# Mutating a nanobody against a DUF3558 protein

The target was a DUF3558 domain-containing protein from Pseudonocardiaceae.

Target sequence: MLTSAERSTAGLTSVGEPKAIGSARTCDWTEPGTFGLAISVDESKGLADLRTEKKTARQVKVGAREALKVADPKADDGTCAVLLGAGESASVQIDVSNTNFTGTEAACARADKVAGLVEPKLP

Starting nanobody, numbered sequentially along the chain: QVQLQESGGGLVQPGGSLRLSCAASGDIFGINAVGWYRQAPGHQRELVAVKIGLVLLIYTESVKGRFTISRDNARKMVYLQMNSLKPEDTAVYYCNARRLFRREDDPGDYEYWGQGTQVTVSS

Here is the predicted structure of the unmutated complex.
Amino acid sequence: MLTSAERSTAGLTSVGEPKAIGSARTCDWTEPGTFGLAISVDESKGLADLRTEKKTARQVKVGAREALKVADPKADDGTCAVLLGAGESASVQIDVSNTNFTGTEAACARADKVAGLVEPKLP
Amino acid sequence: QVQLQESGGGLVQPGGSLRLSCAASGDIFGINAVGWYRQAPGHQRELVAVKIGLVLLIYTESVKGRFTISRDNARKMVYLQMNSLKPEDTAVYYCNARRLFRREDDPGDYEYWGQGTQVTVSS
Repeated sequence: MLTSAERSTAGLTSVGEPKAIGSARTCDWTEPGTFGLAISVDESKGLADLRTEKKTARQVKVGAREALKVADPKADDGTCAVLLGAGESASVQIDVSNTNFTGTEAACARADKVAGLVEPKLP
Repeated sequence: QVQLQESGGGLVQPGGSLRLSCAASGDIFGINAVGWYRQAPGHQRELVAVKIGLVLLIYTESVKGRFTISRDNARKMVYLQMNSLKPEDTAVYYCNARRLFRREDDPGDYEYWGQGTQVTVSS
């Protein structure tokens, strides 16, 4: 899902492990003592099909592409997701979780960086 | 290491509702997918609902619109709200958690199951 150069840019030192979970395909990485990253592709659920809470979700752009960012900076729980549409019926979800369950702003910065690497690969 | 304990099963009439709860104990870092599976006598265990990351929800077709999965990380809980129950929903329901990330030197597993809670829908 990411090339070696892209993994280095995202701060990853390992090759991701692909898994299937229902209709989604997920690749994940762990940086010991720092964060975990997952990228999930679902070819049966477009961006409009994903359920988010208005309180924690806001519209953003990744390049020219419409996207959603899901985070709760007030809770500061160290998690952040960026959601990208891949056509009308498919989506990509990028999740970052910090190992100490704090630092949501840093988790979002990493999610943004990974989204920038993923977005050009989408139709 | 994570342990999962279900509760909330029972006997209910068709059209009724139940809310299943799943309490997690232990270190939930890297638990990126939580879900409910069910098994009726003589059948294989089947996916009912899975939540991947912050927003991706996957339901088996027969429960769409009737069941809702949710997760509360602060309380380490996973829920399944089951409405408009039918006799064919009768099964043992299992909580499942999948660890997509783990800390360096973490001896825990990547998948955990609860012991199950019986749901019986009878006319």

All structures and binding effects described here were predicted computationally rather than measured.

## Trial 1: R102S

The nanobody's R102, in CDR3, made a backbone hydrogen bond to target T30. Replacing it with serine was predicted to strengthen binding, and this design became the baseline.

S102 only grazed T30. Elsewhere, binder F29 gained contact with target S97, binder F101 lost its packing on target D28 and A38, and binder K64 approached the like-charged target K45. These mixed changes did not explain the gain.

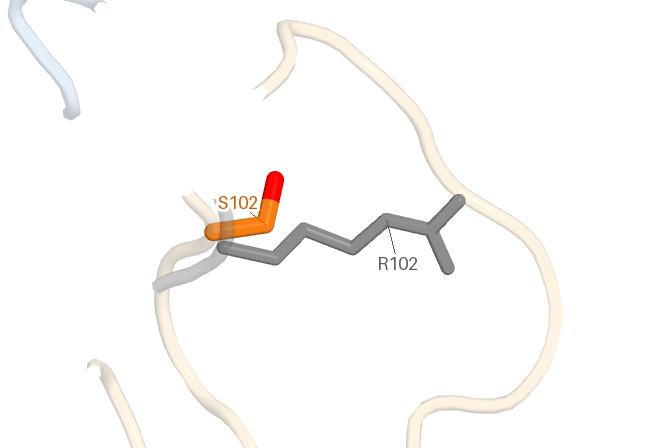
R102S, with no target residue near enough to draw; close-ups show the old side chain in gray, the new one in orange and target residues in blue. In every panel, a dashed line is a polar contact in that particular model; the text counts only contacts that most of the models share.

## Trial 2: F101Y

Binder F101, in CDR3, lay against target G36, L37 and S97. Making it a tyrosine gave a poorer predicted binder, so the baseline stood.

Y101 kept those contacts, reached target T30 and formed a hydrogen bond to S97. In this setting, the new bond may not have repaid the cost of stripping water from the hydroxyl.

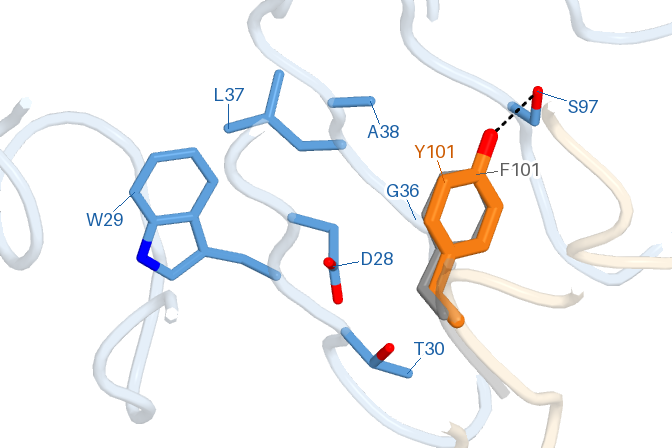
F101Y beside target T30, G36, L37 and S97.

## Trial 3: S102E

Glutamate replaced binder S102, which lightly touched target T30. Predicted binding weakened greatly, and the mutation was dropped.

The variant had no reliable bound pose, leaving the cause uncertain. Since serine also outperformed arginine, this position may prefer a small, neutral side chain.

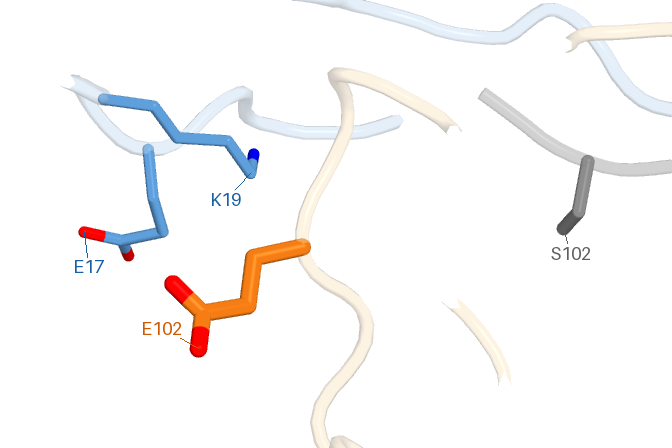
S102E laid onto the earlier design's pose, near target E17 and K19.

## Trial 4: N32H

In CDR1, binder N32 made only marginal contact with target A38 and D95. The histidine variant was a poorer predicted binder and was not kept.

H32 settled against A38, but binder F101 lost contact with target S97, and binder R103 lost its hydrogen bond to the backbone of target T99. Those losses may have outweighed the local gain.

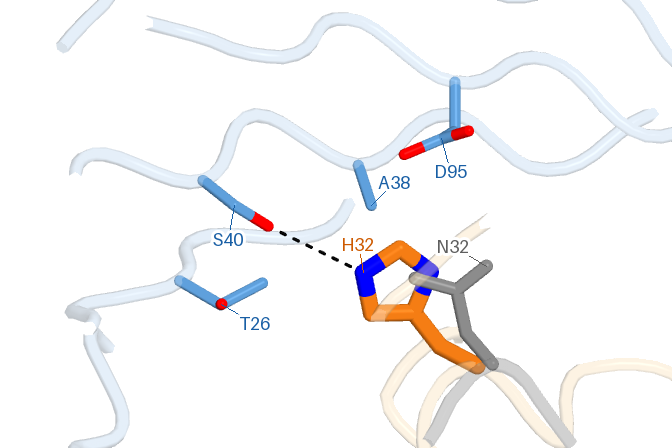
N32H among target T26, A38, S40 and D95.

## Trial 5: L56F

Binder L56, in CDR2, rested against target D42 and K45 and made a backbone hydrogen bond to target Q93. Phenylalanine here produced a better predicted binder, which became the baseline.

F56 preserved the bond and spread across target S40, V41, D42, L50, S91, V92 and Q93. The broad ring probably covered these strands more fully than leucine could. Binder K64 also no longer sat close to target K45, which may have eased repulsion.

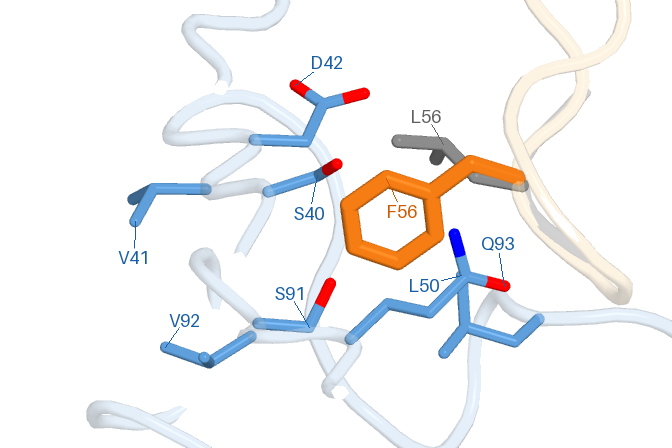
L56F against target S40, D42, L50, S91 and Q93.

## Trial 6: I58L

Leucine replaced binder I58, a CDR2 residue that sat against target G22. The swap was predicted to weaken binding sharply, and isoleucine stayed.

L58 lost that packing and only skimmed target I21, S23, A24 and D42. Gains elsewhere, including binder A33 against target I21, did not compensate. The two side chains are the same size but branch differently, so shape probably mattered.

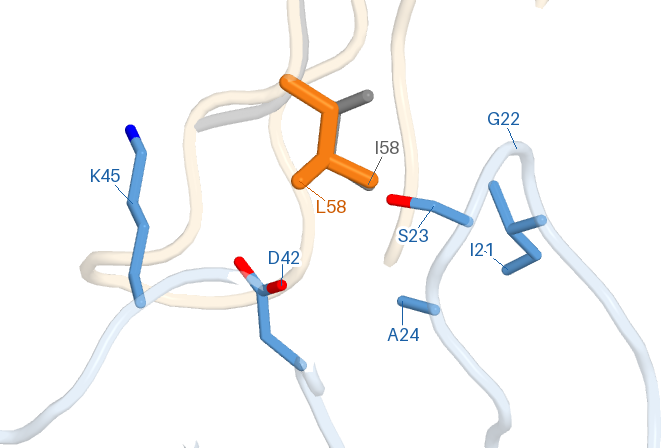
I58L near target I21, G22, S23, A24 and D42.

## Trial 7: F101V

In the baseline, binder F101 now contacted target D28, T30, G36, L37 and S97. Shrinking it to valine made a much poorer predicted binder, which was discarded.

V101 retained only T30 and G36, and binder R103 lost its bond to the backbone of target T99. Valine was probably too short to cover the surface the ring had reached.

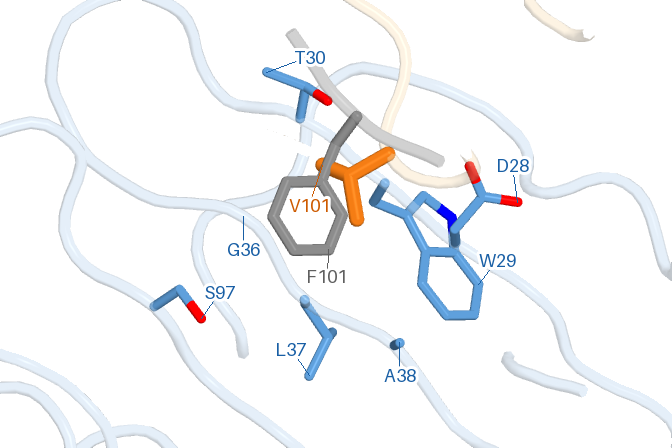
F101V with target D28, T30, G36, L37 and S97.

## Trial 8: N32F

Binder N32, still only brushing target A38 and D95, became phenylalanine. This was predicted to strengthen binding, and the mutation joined the baseline.

F32 packed against target D28, G36, L37, A38, D95 and S97. Small residues such as glycine and alanine can leave room for a ring on the face of a sheet. Phenylalanine likely suited that space better than the smaller, more polar asparagine or histidine.

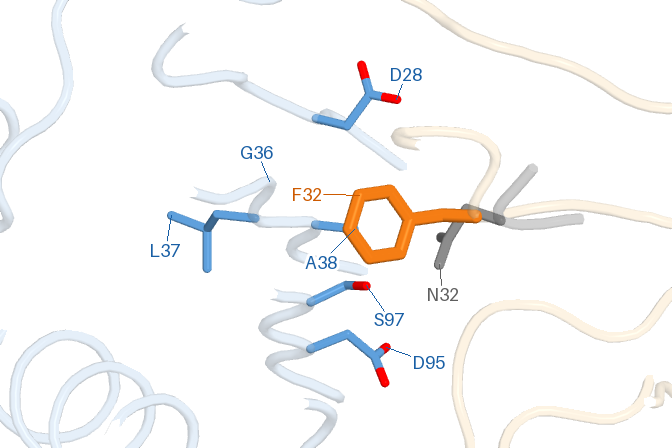
N32F against target D28, G36, L37, A38, D95 and S97.

## Trial 9: A33I

Binder A33, in CDR1, scarcely reached target I21. Changing it to isoleucine left predicted binding about the same, and the baseline kept alanine.

I33 did pack against I21, but that added hydrophobic contact brought no clear benefit.

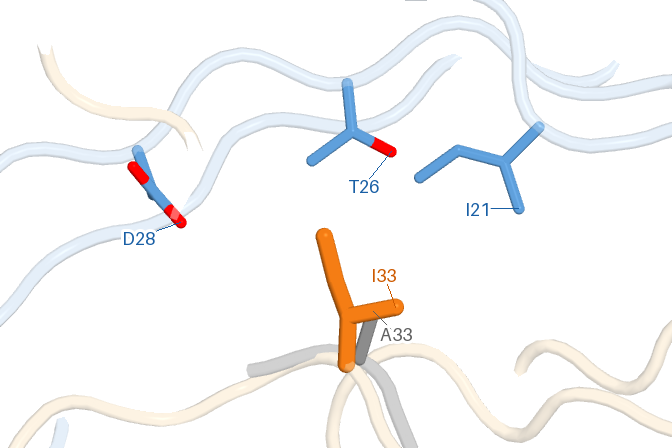
A33I beside target I21, T26 and D28.

## Trial 10: F32N, G53F and F56I

This trial returned binder F32 to asparagine, put phenylalanine at G53 in CDR2 and changed F56 to isoleucine. F32 and F56 had covered the patches around target A38 and S40, respectively, while G53 lightly touched target Q93 and D95. The result was a far poorer predicted binder and was set aside.

No dependable pose emerged. Losing both well-packed rings and crowding position 53 were plausible causes, but their effects could not be separated.

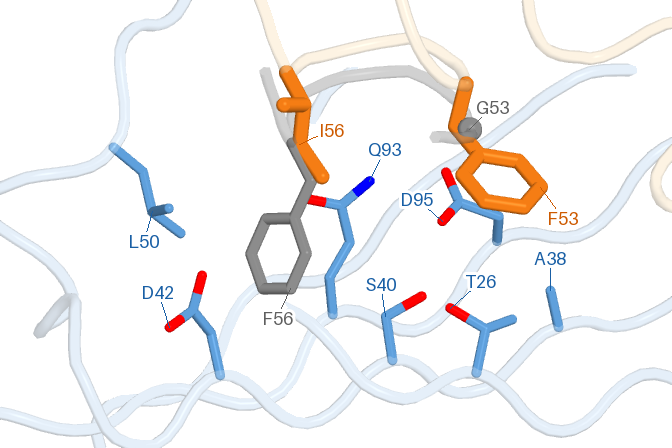
F56I and G53F with target S40, D42, L50, Q93 and D95.

## Trial 11: I28A, F32Y and V50E

Binder I28 in CDR1, which grazed the target's own F101, became alanine. Binder F32, on the patch around target A38, became tyrosine, and V50 in CDR2, against target I21, became glutamate. Together they were predicted to weaken binding severely, and none was kept.

The complex could not be modelled with confidence. A charge beside hydrophobic I21 may have been costly, though either of the other mutations could have contributed.

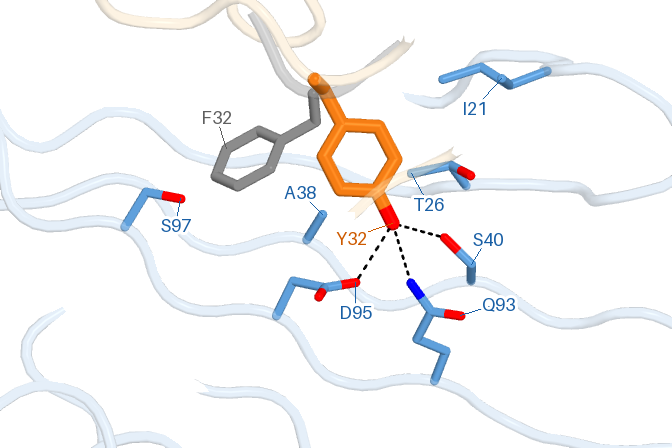
F32Y near target I21, T26, A38, D95 and S97.

## Trial 12: V50P

Proline replaced binder V50, which leaned on target I21. This variant was a much poorer predicted binder, leaving the baseline unchanged.

There was no trustworthy pose to inspect. Proline lacks a backbone NH and restricts the chain's geometry, so it may have distorted the strand leading into the CDR2 loop.

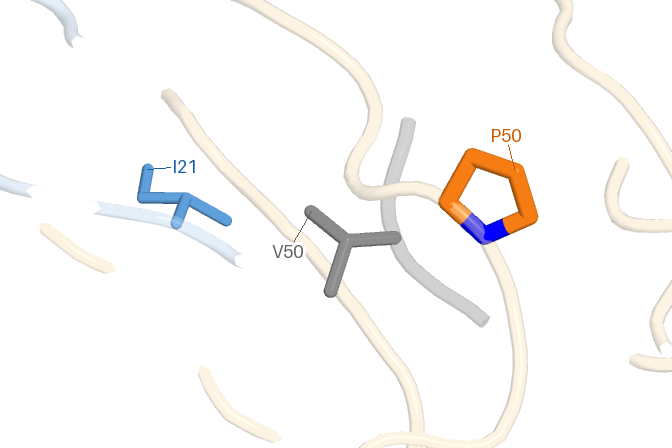
V50P laid onto the earlier design's pose, beside target I21.

## Trial 13: G53S

Binder G53, in slight contact with target Q93 and D95, became serine. Predicted binding weakened sharply, so glycine was retained.

The variant could not be placed reliably on the target. In the baseline, flanking binder residues I52 and L54 made backbone hydrogen bonds to Q93 and D95. Glycine may have allowed the backbone shape or close approach those bonds required.

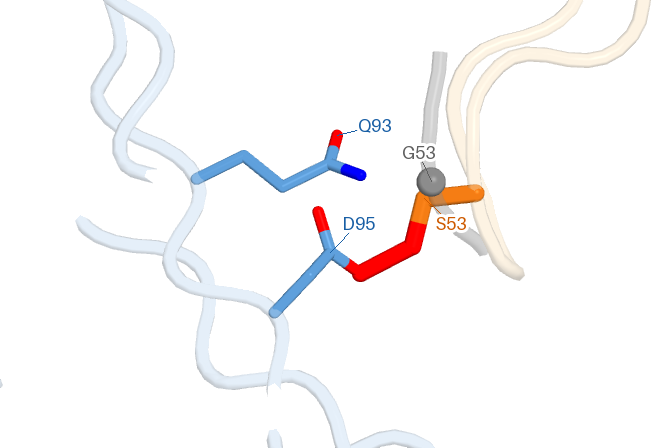
G53S beside target Q93 and D95.

## Trial 14: L57N, L100A and R103W

Binder L57 in CDR2, whose backbone bonded to target K45, became asparagine. In CDR3, alanine replaced L100, which contacted target K19, T26 and D28, and tryptophan replaced R103, which brushed target T30 and P32. The combination was a poorer predicted binder and was not carried forward.

N57 kept its bond, A100 touched target D28 and W29 but lost a backbone bond to D28, and W103 hardly reached target T13. Binder F32 also traded target D95 and S97 for I21 and T26. No single mutation could be blamed.

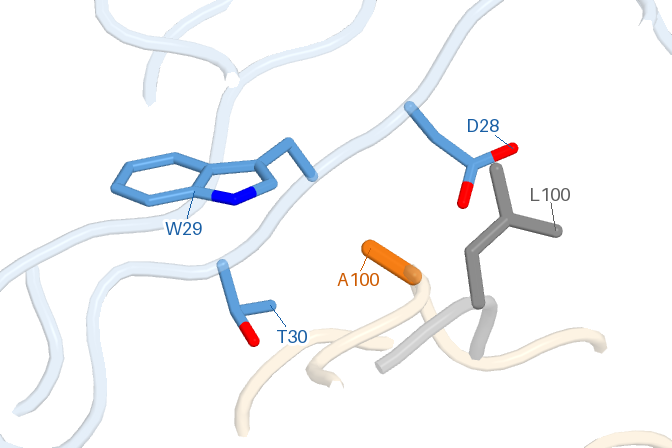
L100A with target D28, W29 and T30, the old binder laid onto the new pose.

## Trial 15: L57Y

This time binder L57, with its backbone bond to target K45, became tyrosine. The mutation was predicted to weaken binding greatly and was rejected.

The bond survived, but binder V55 lost contact with target L50, and binder F56 with target L83. The bulkier ring may have disturbed its neighbors' hydrophobic packing.

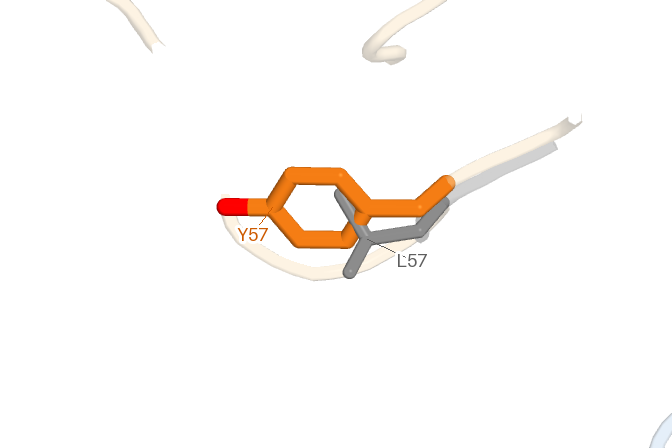
L57Y, with no target residue close enough to be drawn.

## Trial 16: F56N

Asparagine replaced binder F56, which covered a patch including target S40, V41, L50, L83 and V92. A far poorer predicted binder resulted, and phenylalanine stayed.

No convincing pose was found. As with the comparison to leucine, the outcome suggested that this patch favored a large nonpolar ring.

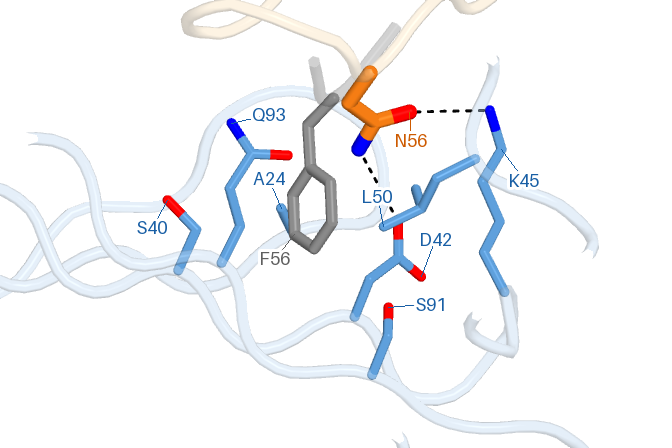
F56N among target S40, D42, L50, S91 and Q93.

## Trial 17: A33I, L100G and F101Y

Binder A33, just touching target I21, became isoleucine. Binder L100, against target K19, T26 and D28, became glycine. Binder F101, which in this baseline lay on target V15 and G16, became tyrosine. Together they gave a better predicted binder and a new baseline.

I33 packed against target I21 and T26, and G100 made a backbone hydrogen bond to target T30. Y101 lay against target G16, E17 and K19, made a backbone hydrogen bond to S14, and paired its main chain with those of D28 and T30. Binder S102 gained packing on target T30 and P32.

Glycine's flexibility may have let CDR3 align with the target strand, although no variant tested L100G alone. A33I alone had been neutral, and F101Y had been unfavorable in an earlier baseline where its ring faced another patch, so context probably mattered.

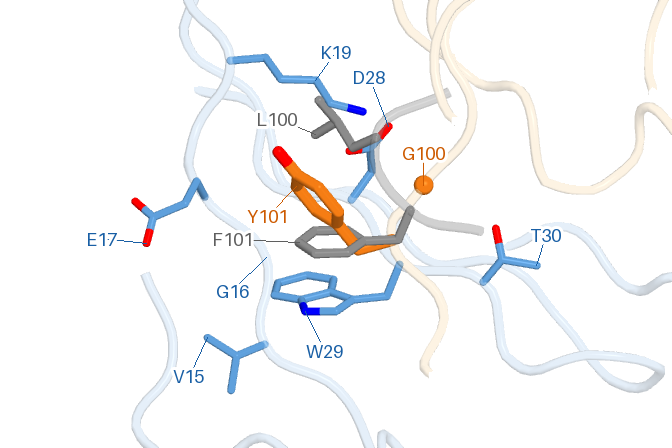
F101Y and L100G with target G16, E17, K19, D28 and T30.

## Trial 18: G53L, L54F and R99K

Leucine replaced binder G53, next to target Q93 and D95. Phenylalanine replaced binder L54, which nestled against target V70, T79, C80 and A81. Lysine replaced R99 in CDR3, which made a backbone hydrogen bond to target K19. These mutations were predicted to weaken binding severely, and the baseline stood.

The variant lacked a reliable pose. Losing glycine was a plausible cause, given G53S, but the other mutations were never tested alone.

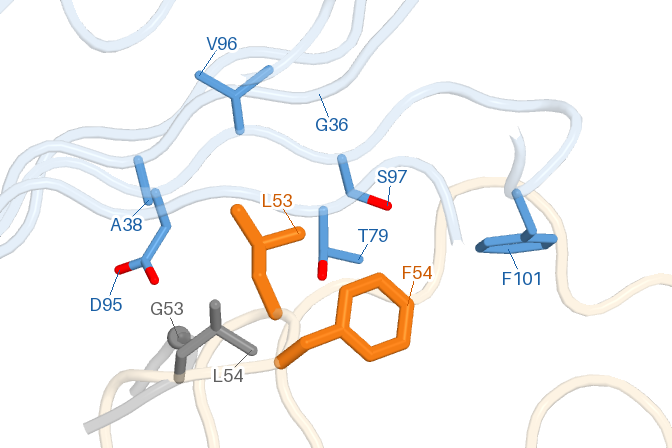
L54F and G53L near target A38, T79, D95, V96 and S97.

## The final design

The best design came from trial 17 and carried N32F, A33I, L56F, L100G, F101Y and R102S. It was a far better predicted binder than the starting nanobody, with a confidently modelled interface.

Final sequence: QVQLQESGGGLVQPGGSLRLSCAASGDIFGIFIVGWYRQAPGHQRELVAVKIGLVFLIYTESVKGRFTISRDNARKMVYLQMNSLKPEDTAVYYCNARRGYSREDDPGDYEYWGQGTQVTVSS

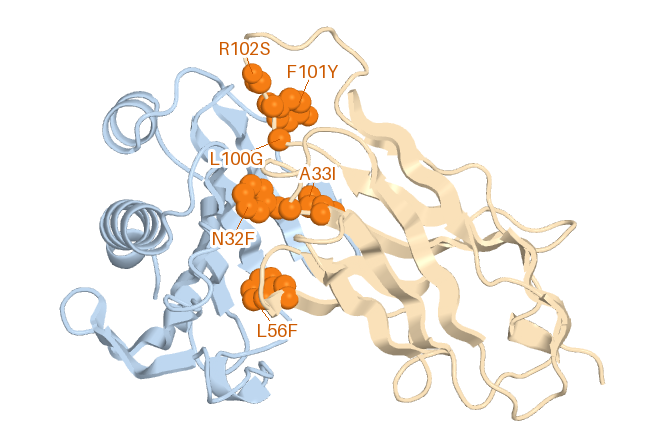
The final complex, with the target in pale blue, the binder in pale orange and side chains that differ from the start as orange spheres.

## What this target wants from a binder

The predictions favored phenylalanine at binder positions 32 and 56, covering the target strands around A38 and S40. Each improved predicted binding as a single mutation. Other nonpolar binder residues surrounded them: F29 lay against target F35, L54 and V55 against target V70, and I33, V50 and I52 against target I21.

Backbone hydrogen bonds also carried the modelled interface, linking CDR2 to target K45, Q93 and D95, and CDR3 to target D28 and T30. The favored CDR3 had a small, neutral serine at 102 and an aromatic ring at 101, with G100 and Y101 supported only as a set with I33.

The predictions argued for keeping binder V50, G53, L57 and I58, where even G53S and I58L were very costly. They disfavored proline at 50, tyrosine at 57, smaller polar residues at 32 or 56, valine at 101 and long charged side chains at 102.